Mutating a minibinder against acylphosphatase

A tyrosine on an exposed strand marked the binding site on this acylphosphatase, from a bacterium of the Terrabacteria group, offering both a backbone edge and an aromatic ring. Hydrophobic and charged side chains lay around it.

Target sequence: MTEKRMRIIIEGRFQGMNFRYHTQQQAKKFGIGGFIRTLSDGRIEIDMQGTDEQIEQMLKWCQEEPHSSNIKTILYRYDEPTERYSDFKVR

Starting binder, 87 residues: QPDPSTIRAIVEFLLESGGEIETSSKFLKPYLGDAYNPEEAGVPLEIRVTEAEMAEFRRLLAAGDFDALERGLRRAILRSAREARAQ

A model of the two together, with the target as the first chain:
């Protein structure tokens, strides 16, 4: 199985735990491992690992309404897989 | 003028990512200006910077010179857009 890793940085206006909790639920639904957290400057970081299809589904979900209206900027990059994530956590 | 927080976010992620990141061109409209093409808004744009540009970005971040950061970032974004369209 070939897993890929994507790191996403989102700048925007989100309700604190609401967006991160919904992201966690959606990641579990798609079967993606990783985490979501709020950085010290208020940006959101997502680090996720899964198949190409799982990652694209998650990236698309992040940018769909109702989330899209809250996004000021979303940046992402594929990266080398790291430790295998067993779940998707809110940090 | 682009928001300093957005300039910092893009530059910091570029540096953390080794000089290559992706985004939608709609989020880069302030940098693209007349080069912005709304028909490309949903197409990912890869932004690439050189090692020399990354070194300059690190220095400018440390100095807090957001005007120079914006100018450097705009040059890199415009170059990346031209290269993508030449493909």

All structures and binding effects described here were computed, and none was measured.

In the starting model, the binder's first helix lay across target Ile9, Glu11, Arg43 and Leu75. Its first strand paired with target Tyr76, and Phe27 of its second helix rested on target residues 71 to 74. Each candidate was made from the running best, initially this design. Below, target residues are labelled as such, and all others belong to the binder.

1. Together, the mutations Ser5 to Ala, Ser24 to Arg and Lys29 to Arg were predicted to compromise affinity. Ala5, in the first helix, lacked the hydroxyl that had hydrogen-bonded to target Glu11. Arg24, on the first strand, gained a hydrogen bond to target Tyr76, while position 29 stayed out of the interface. The lost bond may have outweighed the new one, but no mutation was isolated. The starting design was kept.

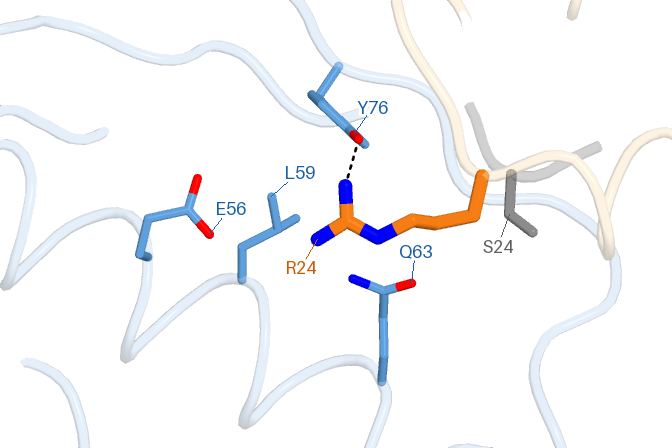
Ser24 to Arg, with the old side chain in gray, the new one in orange, and target Glu56, Leu59, Gln63 and Tyr76 in blue. Each close-up shows one of several predicted models, with close polar atoms joined by dashes; the text counts only contacts that most of the models share.

2. Against the running best, Ile10 to Glu with Glu20 to Tyr lost heavily on predicted binding. Ile10 had packed from the first helix against target Leu75, and the backbone of Glu20 had hydrogen-bonded to target Arg77. The candidate could not be placed reliably on the target and was dropped. A carboxylate against leucine would plausibly be costly, although Tyr20 may have contributed.

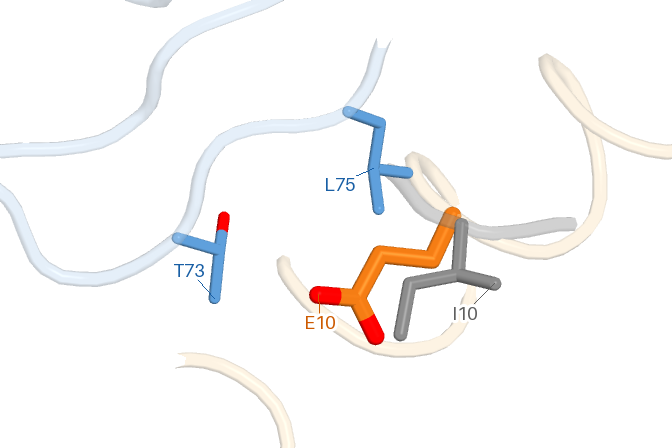
Ile10 to Glu, beside target Thr73 and Leu75.

3. The Glu20 to Leu variant was expected to bind on par with the running best. This first-strand position gave up its backbone hydrogen bond to target Arg77 and merely grazed that residue. Neither the bond nor the negative charge therefore seemed essential. Glu20 was retained.

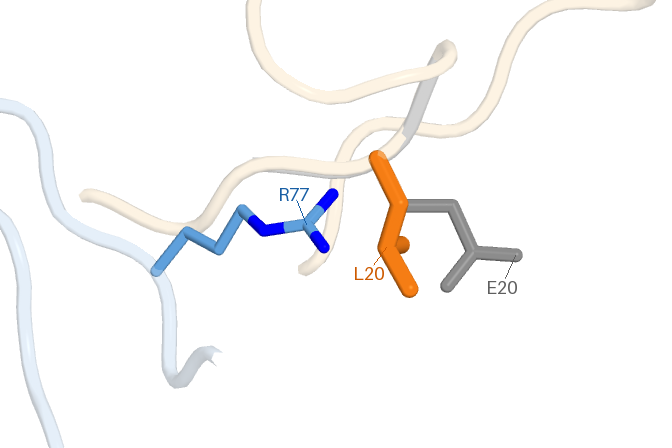
Glu20 to Leu, beside target Arg77.

4. The Thr23 to Ile mutation severely compromised computed affinity. From the first strand, Thr23 had hydrogen-bonded to the backbone of target Ile74 and packed against target Leu75. With isoleucine, no dependable model of the complex emerged. Both side chains branch at the beta carbon, but isoleucine is larger and has no hydroxyl, suggesting that the site favored a small hydrogen-bonding group. Thr23 stayed.

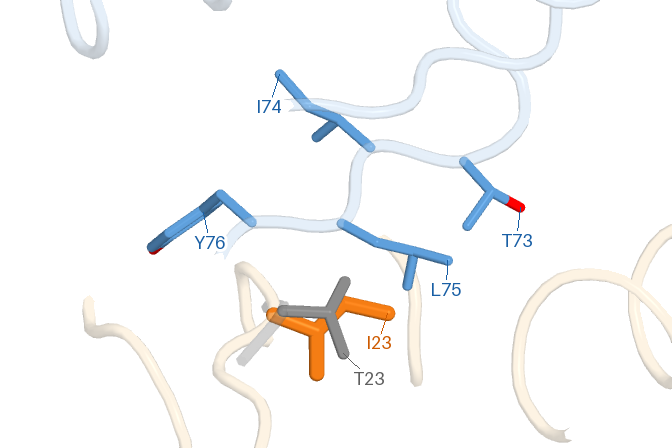
Thr23 to Ile, with target Thr73, Ile74, Leu75 and Tyr76.

5. Against the running best, the combination of Ala9 to Glu, Glu16 to Asp and Glu20 to Arg lost on modelled binding. Glu9 added a salt bridge to alanine's packing against target Arg43, but brought its charge near target Glu11, which lost its hydrogen bonds from Ser5 and Thr6. The shorter Asp16 gave up the salt bridge to target Arg7, and Arg20 the backbone bond to target Arg77. Charge repulsion may have unsettled the first helix, though the effects could not be separated. None was kept.

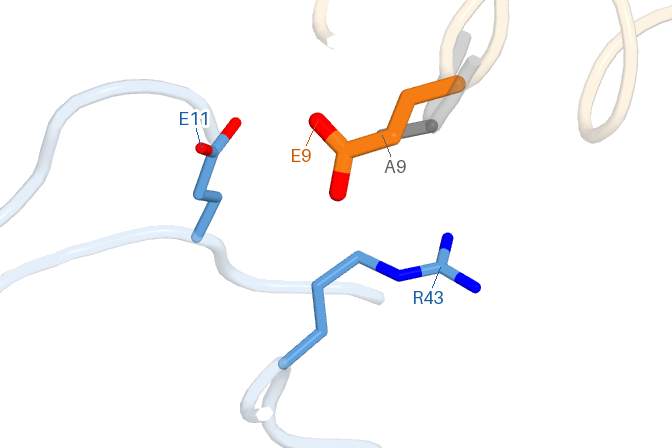
Ala9 to Glu, with target Glu11 and Arg43.

6. The Glu22 to Met variant was expected to bind more strongly than the running best. Both residues paired with target Tyr76 through the backbone and packed against it, so the contacts alone did not explain the gain. An uncharged, flexible methionine was presumably a better neighbor for the aromatic ring than a carboxylate. This candidate became the running best.

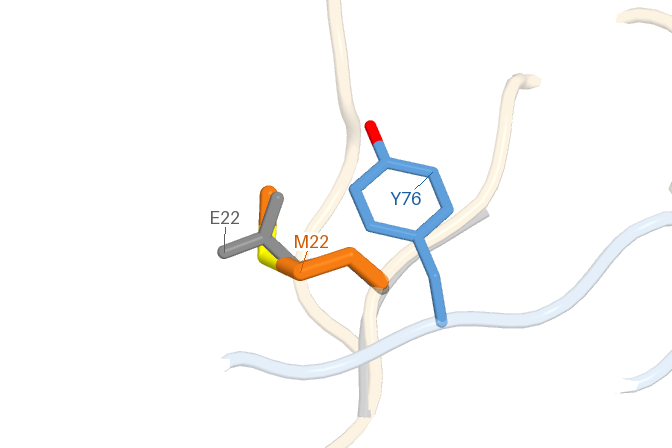
Glu22 to Met, beside target Tyr76.

7. The mutations Ser17 to Gln, Glu20 to Trp and Ile21 to Pro jointly lowered predicted affinity. Gln17 kept the backbone hydrogen bond to target Arg77 but lost serine's packing there, and Trp20 remained peripheral. Pro21 gave up isoleucine's packing against target Leu75, and proline generally suits a strand poorly. New bonds from Phe13 and Glu16 to target Arg77 apparently did not compensate, and the candidate was set aside.

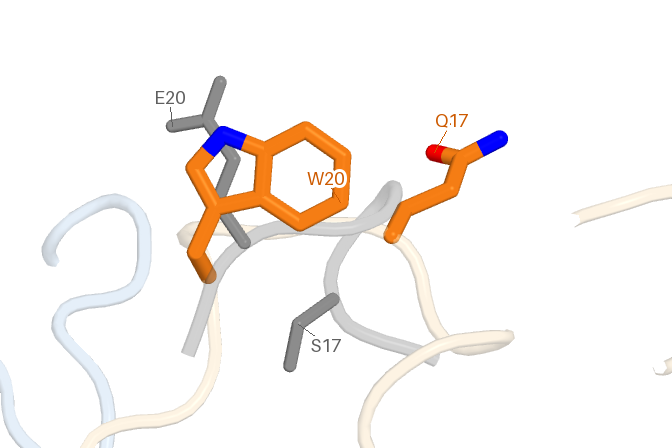
Ser17 to Gln and Glu20 to Trp, with the old binder laid onto the new pose and no target residue near enough to draw.

8. Against the running best, Phe27 to Tyr with Glu40 to Asp roughly tied on predicted binding. Tyrosine covered target Ile71, Lys72, Thr73 and Ile74 as phenylalanine had, while loop position 40 made no lasting contact in either form. The site seemed to tolerate a hydroxyl on the ring. Neither mutation was carried forward.

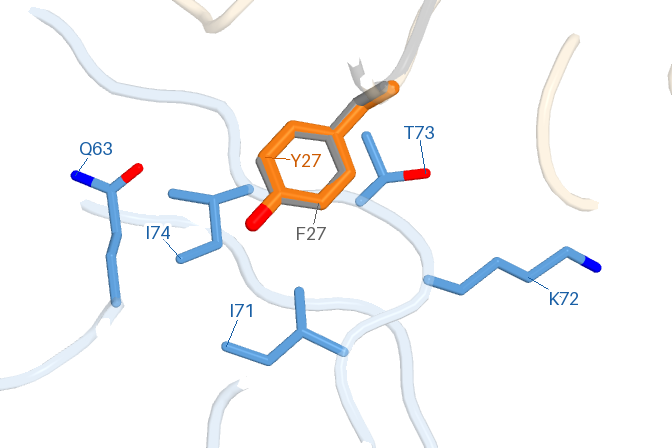
Phe27 to Tyr, with target Gln63 and Ile71 through Ile74.

9. The Phe27 to Ile variant was expected to bind far more weakly than the running best. Isoleucine still reached target Thr73 and Ile74, but no longer target Ile71 or Lys72, and Thr6 lost its hydrogen bond to target Glu11. A short, branched side chain apparently could not span the surface covered by a flat ring. Phe27 remained.

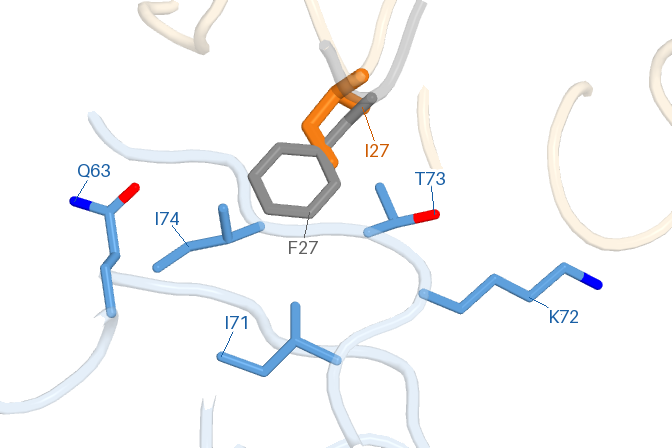
Phe27 to Ile, with target Gln63 and Ile71 through Ile74.

10. The Ile21 to Pro mutation, on its own, sharply reduced computed affinity. Ile21 had rested against target Leu75, whereas the variant had no trustworthy bound position and was discarded. Proline lacks an amide hydrogen and restricts the backbone, so it may have distorted the pairing strand. Why candidate 7 suffered less with the same proline was unclear, although its added bonds to target Arg77 may have helped.

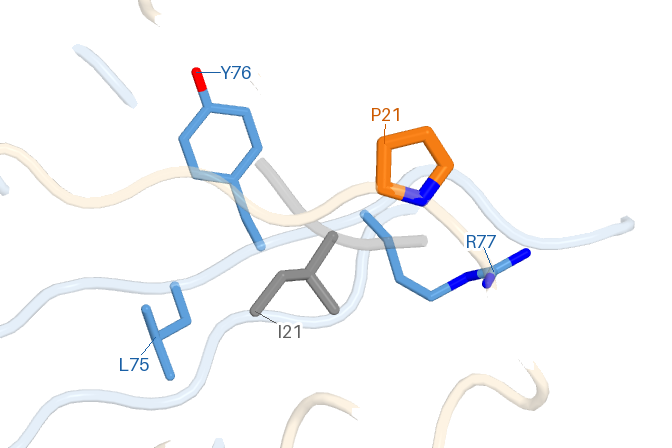
Ile21 to Pro, laid onto the earlier design's pose beside target Leu75, Tyr76 and Arg77.

11. Against the running best, Ser5 to His, Ala9 to Leu and Ile21 to Trp together lost by a wide margin on modelled binding. His5 gave up the hydrogen bond to target Glu11, Leu9 packed against target Glu11 as well as Arg43, and Glu12 lost its salt bridge to that arginine. Trp21 still met target Leu75, while Met22 gained contact with target Tyr78 and Ser24 with target Gln63. The bulkier side chains may have shifted the fit, but none could be blamed alone, and none was kept.

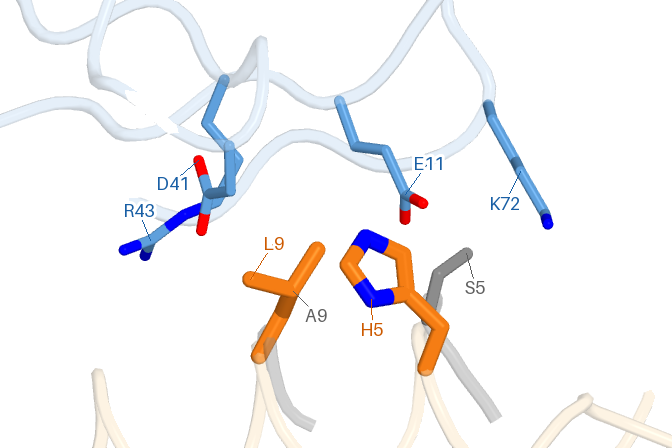
Ala9 to Leu and Ser5 to His, with target Glu11, Asp41, Arg43 and Lys72.

12. The variant combining Met22 to Phe and Phe27 to Tyr was expected to bind more strongly than the running best. Phe22 preserved the backbone pairing and extended its packing from target Tyr76 to target Tyr78. Tyr27 kept the ring's contacts and added a hydrogen bond to target Gln63. Elsewhere, Phe13 lost its packing with target Arg7, Ile21 its packing with target Leu75, and Ser17 its backbone bond to target Arg77. The tie in candidate 8 pointed to Phe22 as the likelier contributor, without proving it. Both mutations entered the running best.

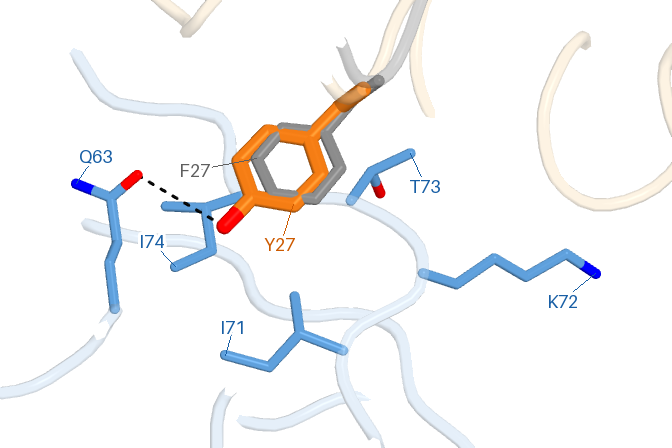
Phe27 to Tyr, alongside target Gln63, Ile71, Lys72, Thr73 and Ile74.

13. The mutations Ala9 to Val and Pro38 to Glu compromised predicted affinity. Valine packed against target Arg43, which alanine by now only brushed, and loop position 38 stayed clear of the interface. Ile21 and Pro44 gained packing, but Tyr27 lost its bond to target Gln63. These contacts did not readily explain the decline, and removing proline may instead have loosened the loop. The pair was not adopted.

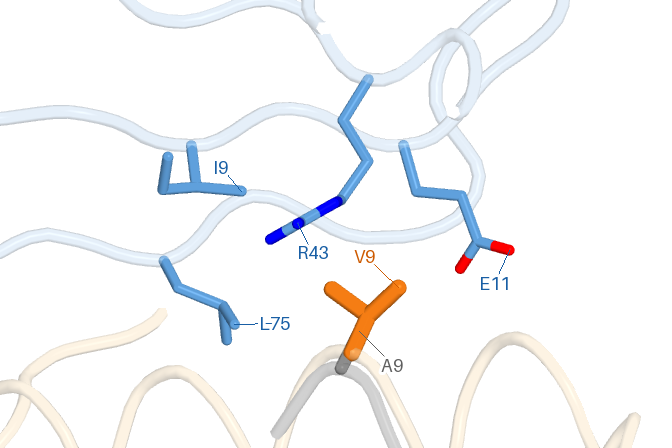
Ala9 to Val, with target Ile9, Glu11, Arg43 and Leu75.

14. Against the running best, Ser24 to Ala with Pro44 to Ser lost on computed binding. Position 24 only skimmed target Gln63 before and after. Ser44, on the second strand, turned a glancing contact with target Tyr76 into a hydrogen bond, while Tyr27 lost its bond to target Gln63. The cause was uncertain, though proline's rigidity may have been useful. The running best was unchanged.

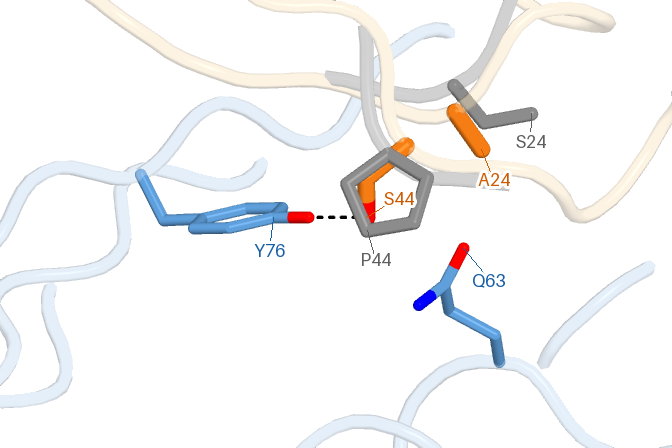
Pro44 to Ser and Ser24 to Ala, with target Gln63 and Tyr76.

15. The variant carrying Thr23 to Ile and Tyr27 to Met was expected to bind much more weakly than the running best. Ile23 packed against target Leu75 but lost threonine's hydrogen bond to target Ile74, although Ser24 gained a backbone bond there. Met27 still covered target residues 71 to 74, without the bond to target Gln63. Candidate 4 suggested that Ile23 could account for much of the loss, leaving methionine's share unknown. Both were dropped.

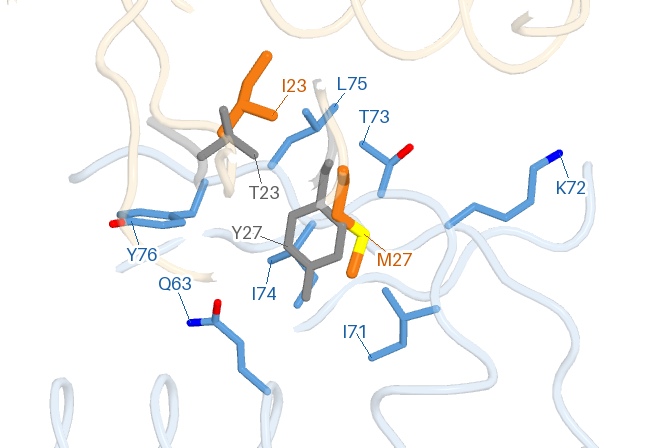
Tyr27 to Met and Thr23 to Ile, with target Gln63 and Ile71 through Tyr76.

16. The Ile10 to Phe mutation left predicted affinity about the same. Phenylalanine took over the packing against target Leu75, which Ile21 also regained, and Thr6 settled against target Glu11 and Lys72. Position 10 thus seemed to accept either hydrophobic shape, and the extra contacts brought no evident benefit. Ile10 was retained.

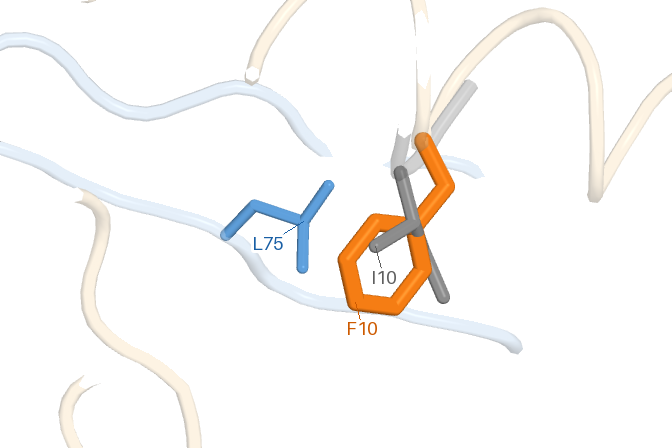
Ile10 to Phe, beside target Leu75.

17. Against the running best, Tyr27 to Leu lost heavily on modelled binding. Leucine packed only against target Thr73, giving up target Ile71, Lys72 and Ile74 and the hydrogen bond to target Gln63. As in candidate 9, hydrophobicity seemed insufficient without the reach of a ring. Tyr27 stayed.

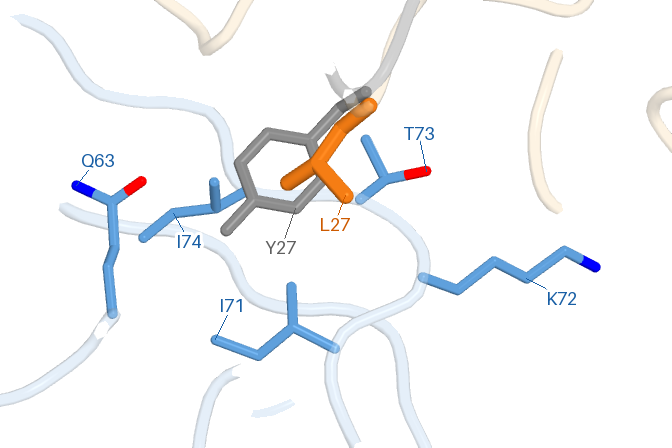
Tyr27 to Leu, with target Gln63 and Ile71 through Ile74.

18. The variant with Ala9 to Val, Ser24 to Pro and Ser25 to Arg was expected to bind more strongly than the running best. Val9 packed against target Glu11 and Arg43, which alanine had scarcely reached. Position 24 remained marginal, and position 25 made no stable contact. Thr6 gained packing with target Thr73, as did Ile21 and Thr23 with target Leu75, while Tyr27 lost its bond to target Gln63. Proline may have stiffened the junction between strand and helix, but no mutation was isolated, and Val9 had also appeared in the losing candidate 13. All three were carried forward.

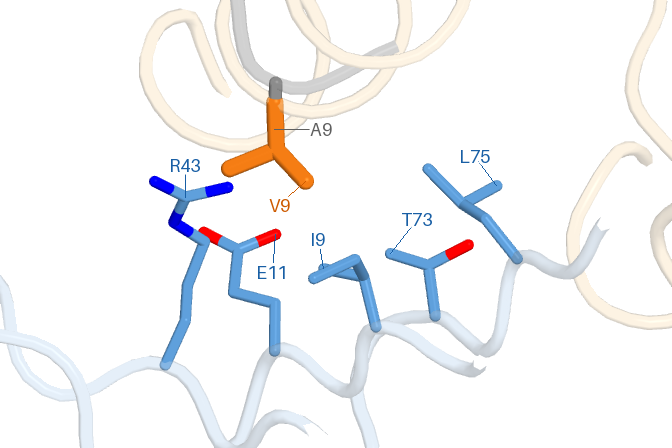
Ala9 to Val, with target Ile9, Glu11, Arg43, Thr73 and Leu75.

Candidate 18 was the best design overall, with a confidently modelled interface and far better predicted binding than the start. It differed from the start by Val9, Phe22, Pro24, Arg25 and Tyr27.

Final sequence: QPDPSTIRVIVEFLLESGGEIFTPRKYLKPYLGDAYNPEEAGVPLEIRVTEAEMAEFRRLLAAGDFDALERGLRRAILRSAREARAQ

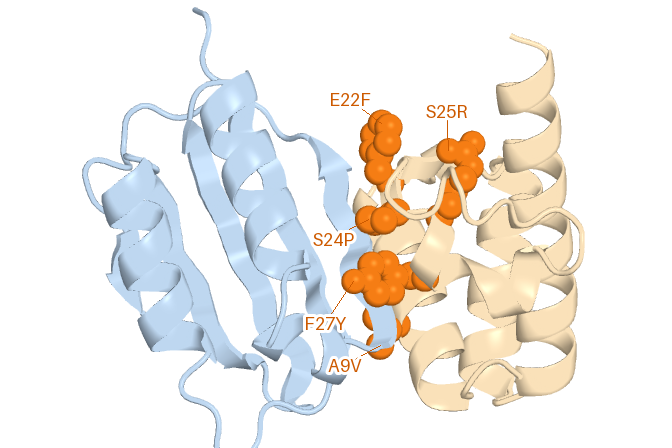
The final complex, with the target in pale blue, the binder in pale orange, and the side chains that differ from the start as orange spheres.

The predictions favored a binder that paired with the target's exposed strand and covered the side chains around it. Position 22 did best with a hydrophobic residue, with phenylalanine reaching target Tyr76 and Tyr78. Position 23 favored threonine, whose hydroxyl met the backbone of target Ile74, and position 27 favored phenylalanine or tyrosine across target residues 71 to 74. Hydrophobic residues at 10, 13 and 21 enclosed target Leu75, while Asp3, Ser5 and Thr6 supplied polar partners for target Lys72 and Glu11.

The clearest things to avoid were proline at 21, isoleucine at 23, and isoleucine or leucine at 27. Negative charge facing target Leu75 or Glu11 also looked unfavorable, although that evidence came only from combined mutations.